Antibody Fv variants against a Lightbulbvirus DUF5678 protein

The site on the DUF5678 domain-containing protein from Lightbulbvirus posed a problem of mixed chemistry. Lysines and acidic residues lay side by side along its strands, next to exposed backbone and a loop bearing phenylalanine and proline. A binder had to accommodate both charges and a nonpolar patch within one footprint.

Target sequence: MKVYLSRYSNKDTYIKGFPDKKEVVVSMGEAVKLAREKIAETRGTTTFVGFKIHDLDENLKHSLPSY

Starting antibody Fv: VH: QVQLVQSGAEVKKPGASVKVSCKAFGYTFTDYLIHWVRQAPGQGLEWVGWIVPGSGETNYAQKFQGRVTMTRDTSISTAYMELSRLRSDDTAVYYCARSRQLAWYFDIWGQGTMVTVSS VL: DIQMTQSPSSVSASVGDRVTIACRASESLVQSANWYQQRPGKAPQLLIYASDVLQSGVPSRFSGSGSGTDFTLTINSLQPEDFATYYCQQDYEYPLTFGGGTKLEIK

Computed backbone of the complex, before any changes:
């Protein structure tokens, strides 16, 4: 089912849970794929990007920290 | 019954300020964001900003930055929006509305507060 | 900022008709689009969120669809109480933005 893919552009807001972008994605698998692709785009840079995936009831299902 | 109840209509002169209140009923005030959205007569809807009632943190549309202040009093479950240095194109109905933390659709709206700015 | 462009700006239809209202975003939203109904003199009311999820209490004749930049609201079997203005809204990023509205008039 659909999930929320929340994007965080800095570590502080990632920890606090205040996303700067939110996508509605058709499945968990697609959300994980999108998050991994965006994280890979920041490899070798100082840019932080993190993601959290919640169901539509806002229960946390997955976190993808970027380092 | 879940509802948001706003203060009454205001008539102001250019250069003045207005403060609109929005009282929440029937739900835990600190569990939802409060947004402010305005609608000029015969026009569409324009997002002004939000406040997190639990922390007092705010986010304003850039257009209103420097002129708007959003506050709340959690002891009476009430949010406020103050808009300063009013001008005639600020004439609008101002709505408060709630959203969830991660999904910013507005499932409950206040009845609206008409603010008229005229010379 | 993401611009939401609604079309048509107004439409006249008869009871029982199927009506489709379009909304185009200036950037991909994926499915972060919502729809509201506003009756004259009233606050907007949520119809659809997440592109195609029907809000509780909304009649099943309302439906939404779309992903990316193109979204539609469909009213199947139009009823007299559906006379209103309809707005799309994106909740992908701040500032949150609305379409210009579509006024639906019943013949």
């Amino acid at each position: 089912m659909k999930v929320y893919l929340s994007r965080y552009s800095n570590k502080d807001t990632y920890i606090k849970g205040f996303p700067d972008k939110k996508e509605v994605v058709v499945s968990m698998g697609e959300a994980v794929k999108l998050a991994r692709e965006k994280i890979a785009e920041t490899r070798g840079t100082t840019t932080f990007v993190g993601f959290k995936i919640h169901d539509l009831d806002e229960n946390l299902k997955h976190s993808l920290p970027s380092y | 019954q879940v509802q948001l109840v706003q203060s009454g209509a205001e008539v102001k002169k250019p250069g003045a300020s207005v403060k609109v209140s929005c009282k929440a009923f029937g739900y835990t005030f600190t569990d939802y964001l409060i947004h402010w959205v305005r609608q000029a007569p015969g026009q569409g809807l324009e997002w002004v900003g939000w406040i997190v009632p639990g922390s007092g943190e705010t986010n304003y549309a850039q257009k209103f930055q420097g002129r708007v202040t959003m506050t709340r009093d959690t002891s009476i479950s009430t949010a406020y929006m103050e808009l300063s240095r009013l001008r005639s194109d600020d004439t609008a109905v101002y709505y408060c509305a709630r959203s969830r933390q991660l999904a910013w659709y507005f499932d409950i709206w206040g009845q609206g507060t008409m603010v008229t700015v005229s010379s | 900022d993401i611009q939401m462009t609604q079309s048509p700006s107004s439409v006249s239809a008869s009871v029982g008709d199927r009506v489709t209202i379009a909304c185009r975003a200036s950037e991909s939203l994926v499915q972060s689009a919502n729809w509201y109904q506003q009756r004259p003199g009233k606050a907007p009311q949520l119809l659809i969120y997440a592109s195609d999820v029907l809000q509780s209490g909304v009649p099943s004749r309302f439906s939404g669809s779309g992903s990316g930049t193109d979204f539609t609201l469909t009213i199947n079997s139009l009823q007299p109480e559906d006379f209103a203005t309809y707005y799309c809204q994106q909740d992908y990023e701040y500032p949150l933005t609305f379409g210009g509205g579509t006024k639906l008039e019943i013949k």

All structures and binding outcomes here were predicted by computer, and none was measured. Binder residues are marked HC (heavy chain) or LC (light chain) and numbered sequentially along each chain. Each design was compared with its parent, the best design up to that point.

LC Q31R, in CDR-L1, was predicted to favor binding. The glutamine had hydrogen-bonded to target K2 and paired backbones with target V24. Arginine kept only the packing against V24, while LC S32 traded a hydrogen bond to target V24 for one to target K22, and LC A50 lost its bond to target K2. These contacts did not readily explain the gain. The mutation was carried forward.

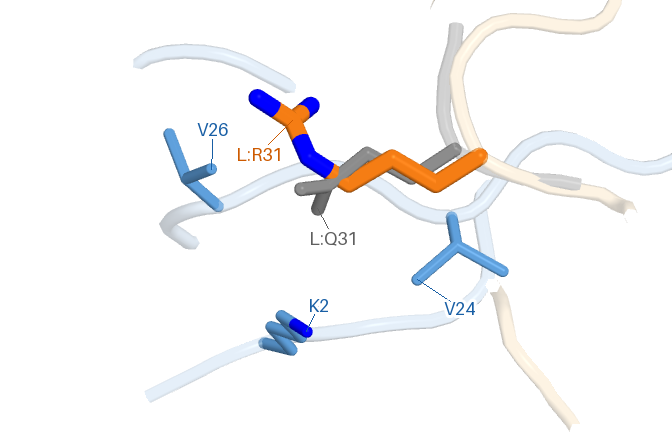
LC Q31R near target K2, V24 and V26, with the old side chain gray, the new one orange and target residues blue. Here and below, any dashes link polar atoms that lie close in one sampled model; some don't hold up in repeat predictions, and the text doesn't count them.

Given HC R100Y in CDR-H3, the binder was expected to bind far worse. Arginine had formed a salt bridge with target E58 and a hydrogen bond to the backbone of target D57. The tyrosine variant could not be placed reliably, so loss of the charge pair was only a plausible cause. The parent was retained.

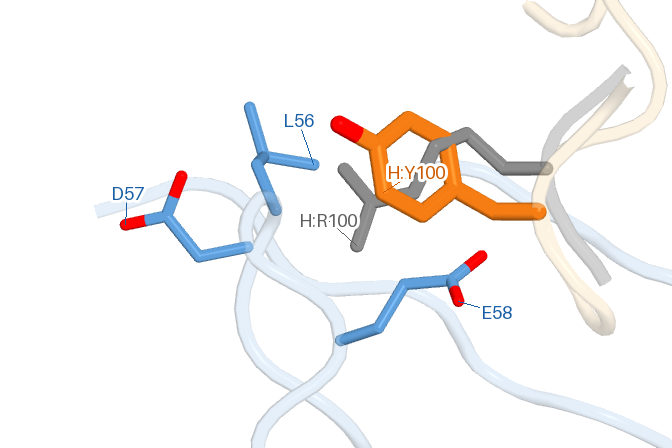
HC R100Y with target L56, D57 and E58.

For HC V52Y with HC E57D, both in CDR-H2, the takeaway was that predicted binding improved. Both positions still lay against target F18, and the shorter aspartate added a salt bridge to target K16. Packing also appeared between HC Q101 and target F18, HC W104 and target K21, and LC Y94 and target D20. The aromatic ring, the charge pair or both may have helped, and the two mutations entered the parent together.

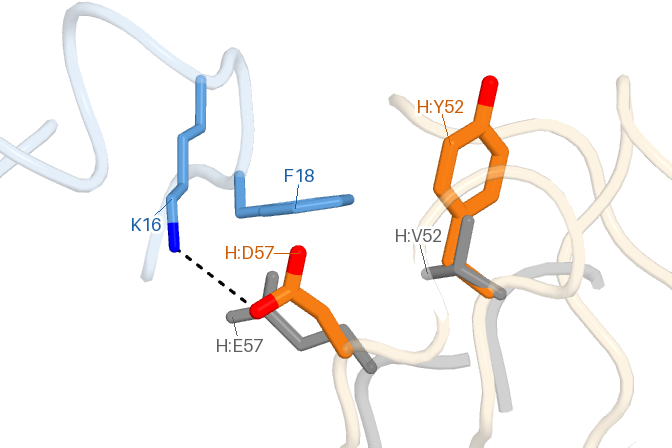
HC V52Y and HC E57D with target K16 and F18.

Within CDR-H3, HC W104Y greatly decreased computed affinity. Tryptophan had rested against target P19, K21 and K22. The smaller ring may have fitted poorly there, but no dependable model of the complex emerged to show why. The mutation was dropped.

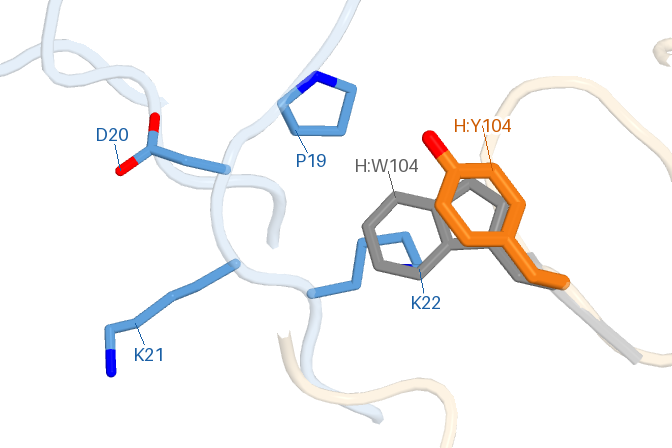
HC W104Y beside target P19, D20, K21 and K22.

The HC Q101N variant, also in CDR-H3, was predicted to bind less strongly. Glutamine had hydrogen-bonded to the backbone of target G17 and leaned on target F18, whereas asparagine made only a main-chain bond to target E58. One methylene shorter, its amide probably could not reach the loop. Glutamine stayed.

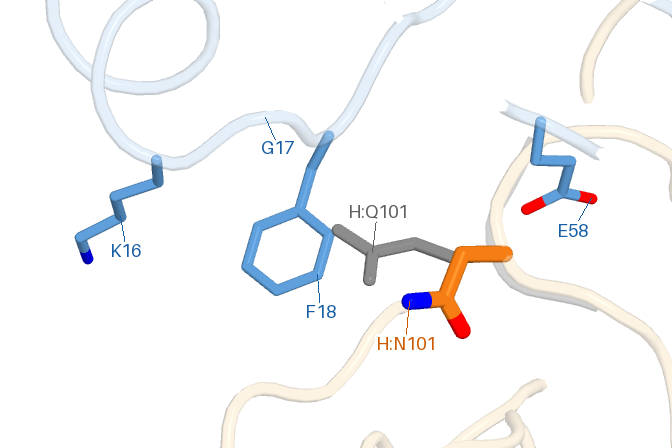
HC Q101N with target K16, G17, F18 and E58.

LC E93T, in CDR-L3, had a roughly neutral influence on modelled binding. A salt bridge to target K21 gave way to hydrogen bonds with that lysine and the backbone of target D20. The new bonds apparently compensated for the lost charge, and the parent was left unchanged.

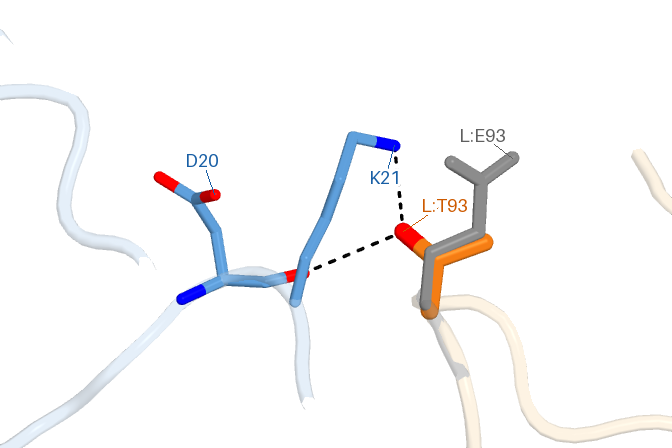
LC E93T beside target D20 and K21.

With LC V30L in CDR-L1, the binder was expected to bind worse. Both side chains packed against target E23, but HC L102 lost its backbone hydrogen bond to target E58. The longer leucine may have shifted how the Fv sat without adding a useful contact, and valine was kept.

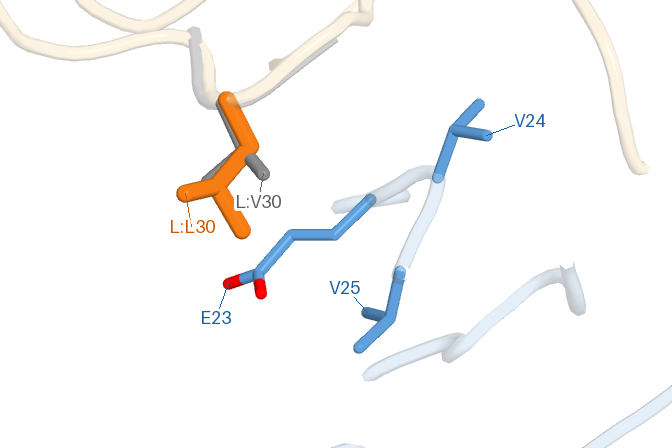
LC V30L with target E23, V24 and V25.

For LC D52Y in CDR-L2 with LC Y94A in CDR-L3, predicted binding deteriorated sharply. The first mutation reduced a salt bridge with target K2 to a hydrogen bond, and the second removed most of the contact with target D20. LC A50 also came away from target V24. Lost charge and lost packing were both plausible causes, but neither mutation was tested alone, and neither was kept.

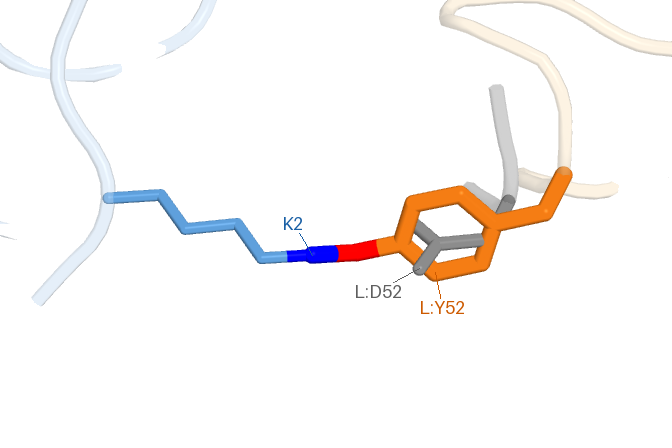
LC D52Y beside target K2.

Within CDR-L3, LC D91Y greatly decreased predicted affinity. Aspartate had formed a salt bridge with target K22, while tyrosine merely lay against it. LC S32 also lost a hydrogen bond to that lysine, and a new one from the HC L102 backbone seemed a poor substitute for a countercharge. The parent stood.

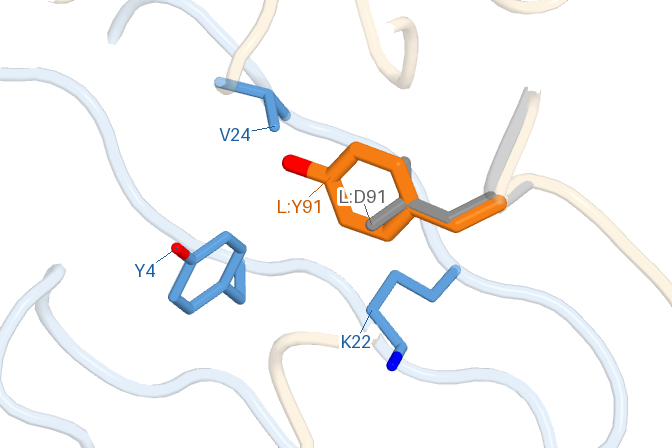
LC D91Y with target Y4, K22 and V24.

The HC S55W variant, in CDR-H2, was predicted to bind about as strongly as the parent. Serine had only grazed target F18, whereas tryptophan packed against target K16 and F18. The added contact brought no evident benefit, and the mutation was not carried forward.

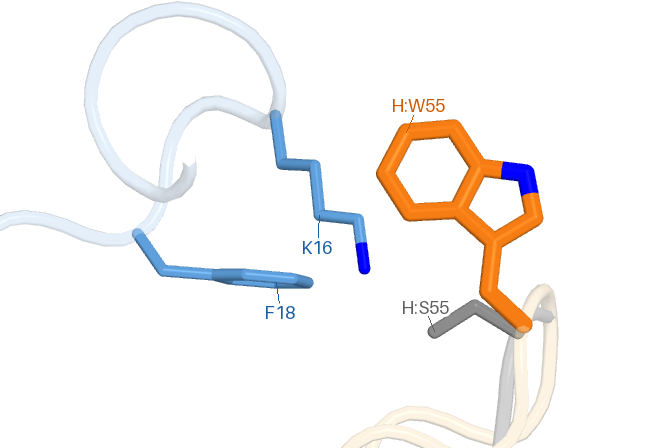
HC S55W beside target K16 and F18.

LC Y92P, in CDR-L3, strongly disfavored modelled binding. The backbone hydrogen bond with target K22 survived, but the tyrosine's packing against target K21 and E23 disappeared, as did the bonds from LC S32 to target K22. Proline probably covered too little of the strand and may also have constrained the loop. Tyrosine remained.

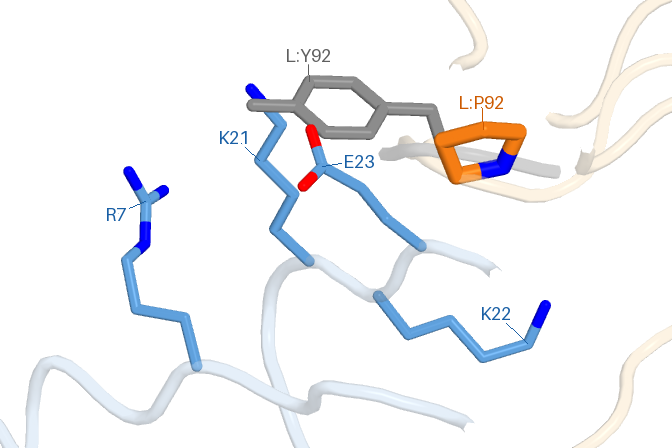
LC Y92P with target R7, K21, K22 and E23.

Given HC W104R in CDR-H3, the binder was expected to bind far better. Local contacts did not explain this: tryptophan had packed against target P19, K21 and K22, while arginine scarcely reached P19 and K22. Elsewhere, LC V30 and LC R31 gained hydrogen bonds to the backbone of target V24, although HC R100 lost its bond to target D57 and LC Y94 its packing against target D20. The Fv may have settled more favorably along the strand. This design became the parent.

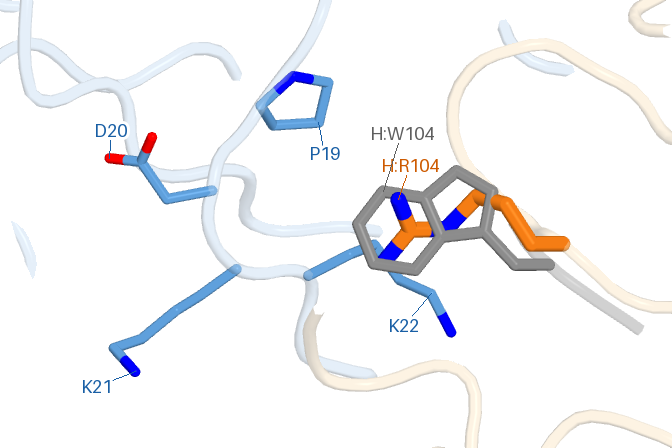
HC W104R beside target P19, D20, K21 and K22.

For the framework mutation LC Y49A, the takeaway was that computed binding deteriorated. Tyrosine had only brushed target Y4, and alanine made no steady contact. So small a change explained little, though the ring may have supported the neighboring binding loops. The mutation was set aside.

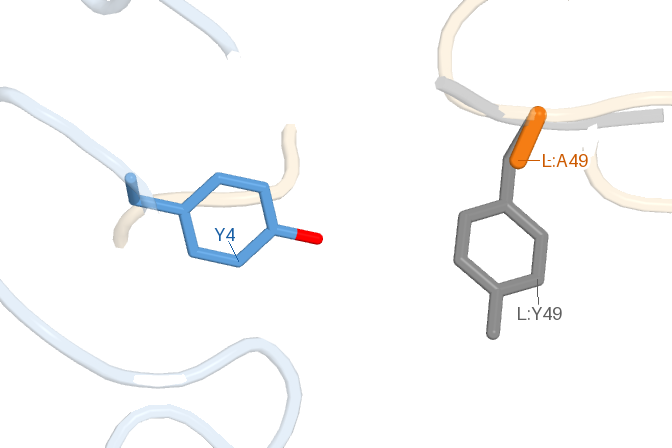
LC Y49A near target Y4.

Within CDR-H3, HC Q101W together with HC R104Q greatly decreased predicted affinity. Tryptophan kept the contacts with target G17, F18 and E58 but lost the hydrogen bond to the target K16 backbone, while the new glutamine packed against target K22. HC Y52 came off target F18, HC L102 came off target P19, and HC D57 lost its salt bridge to target K16. The bulky ring may have displaced its neighbors, but its effect could not be separated from the removal of arginine. Neither mutation was kept.

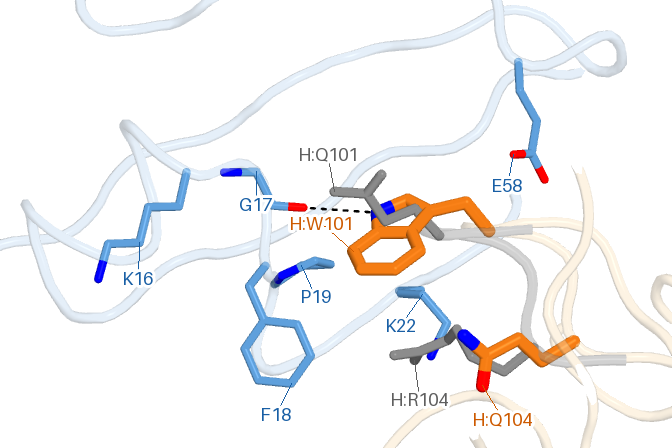
HC Q101W and HC R104Q with target K16, G17, F18, P19, K22 and E58.

The LC D91Q variant, in CDR-L3, was predicted to bind far less strongly. The salt bridge to target K22 vanished, leaving glutamine in marginal contact with target Y4, K22 and V24. With both an amide and an aromatic ring faring badly here, the negative charge was probably what mattered. The parent was retained.

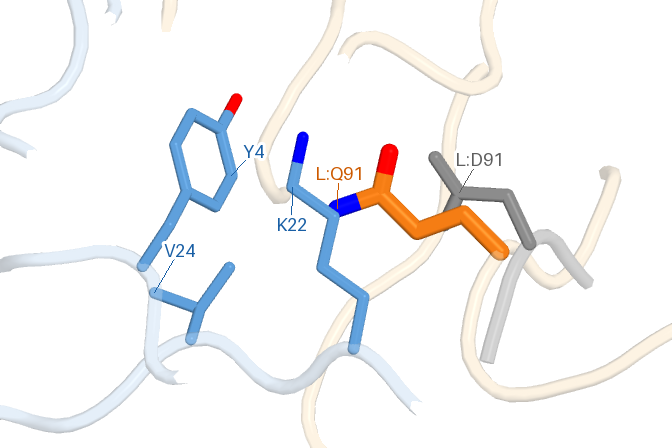
LC D91Q with target Y4, K22 and V24.

The best design overall carried LC Q31R, HC V52Y, HC E57D and HC W104R. It was predicted to bind far better than the starting Fv, with a confidently modelled interface.

Its sequence: VH: QVQLVQSGAEVKKPGASVKVSCKAFGYTFTDYLIHWVRQAPGQGLEWVGWIYPGSGDTNYAQKFQGRVTMTRDTSISTAYMELSRLRSDDTAVYYCARSRQLARYFDIWGQGTMVTVSS VL: DIQMTQSPSSVSASVGDRVTIACRASESLVRSANWYQQRPGKAPQLLIYASDVLQSGVPSRFSGSGSGTDFTLTINSLQPEDFATYYCQQDYEYPLTFGGGTKLEIK

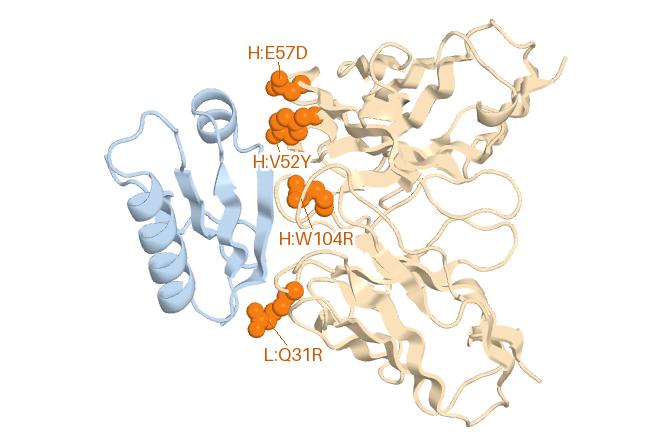
The whole final complex, with the target pale blue, the binder pale orange and side chains that differ from the start as orange spheres.

Taken together, the predictions favored carboxylates facing the target's lysines, most clearly LC D91 against target K22. Support for LC D52 against target K2 and HC D57 against target K16 came only from paired mutations, and target K21 accepted either glutamate or threonine at LC 93. Along the strand, they favored a compact valine at LC 30, arginine at LC 31 and a broad tyrosine at LC 92, with hydrogen bonds to the backbone of target K22 and V24. Around target F18, they favored the reach of HC Q101 and the combination of HC Y52 with HC D57. Arginine was preferred at HC 100, beside target E58, and at HC 104, despite little direct contact there.

The changes to avoid, on these predictions, were a neutral residue at LC 91, tyrosine at HC 100 or HC 104, proline at LC 92, a longer side chain at LC 30, a shorter amide at HC 101 and removal of the ring at LC 49.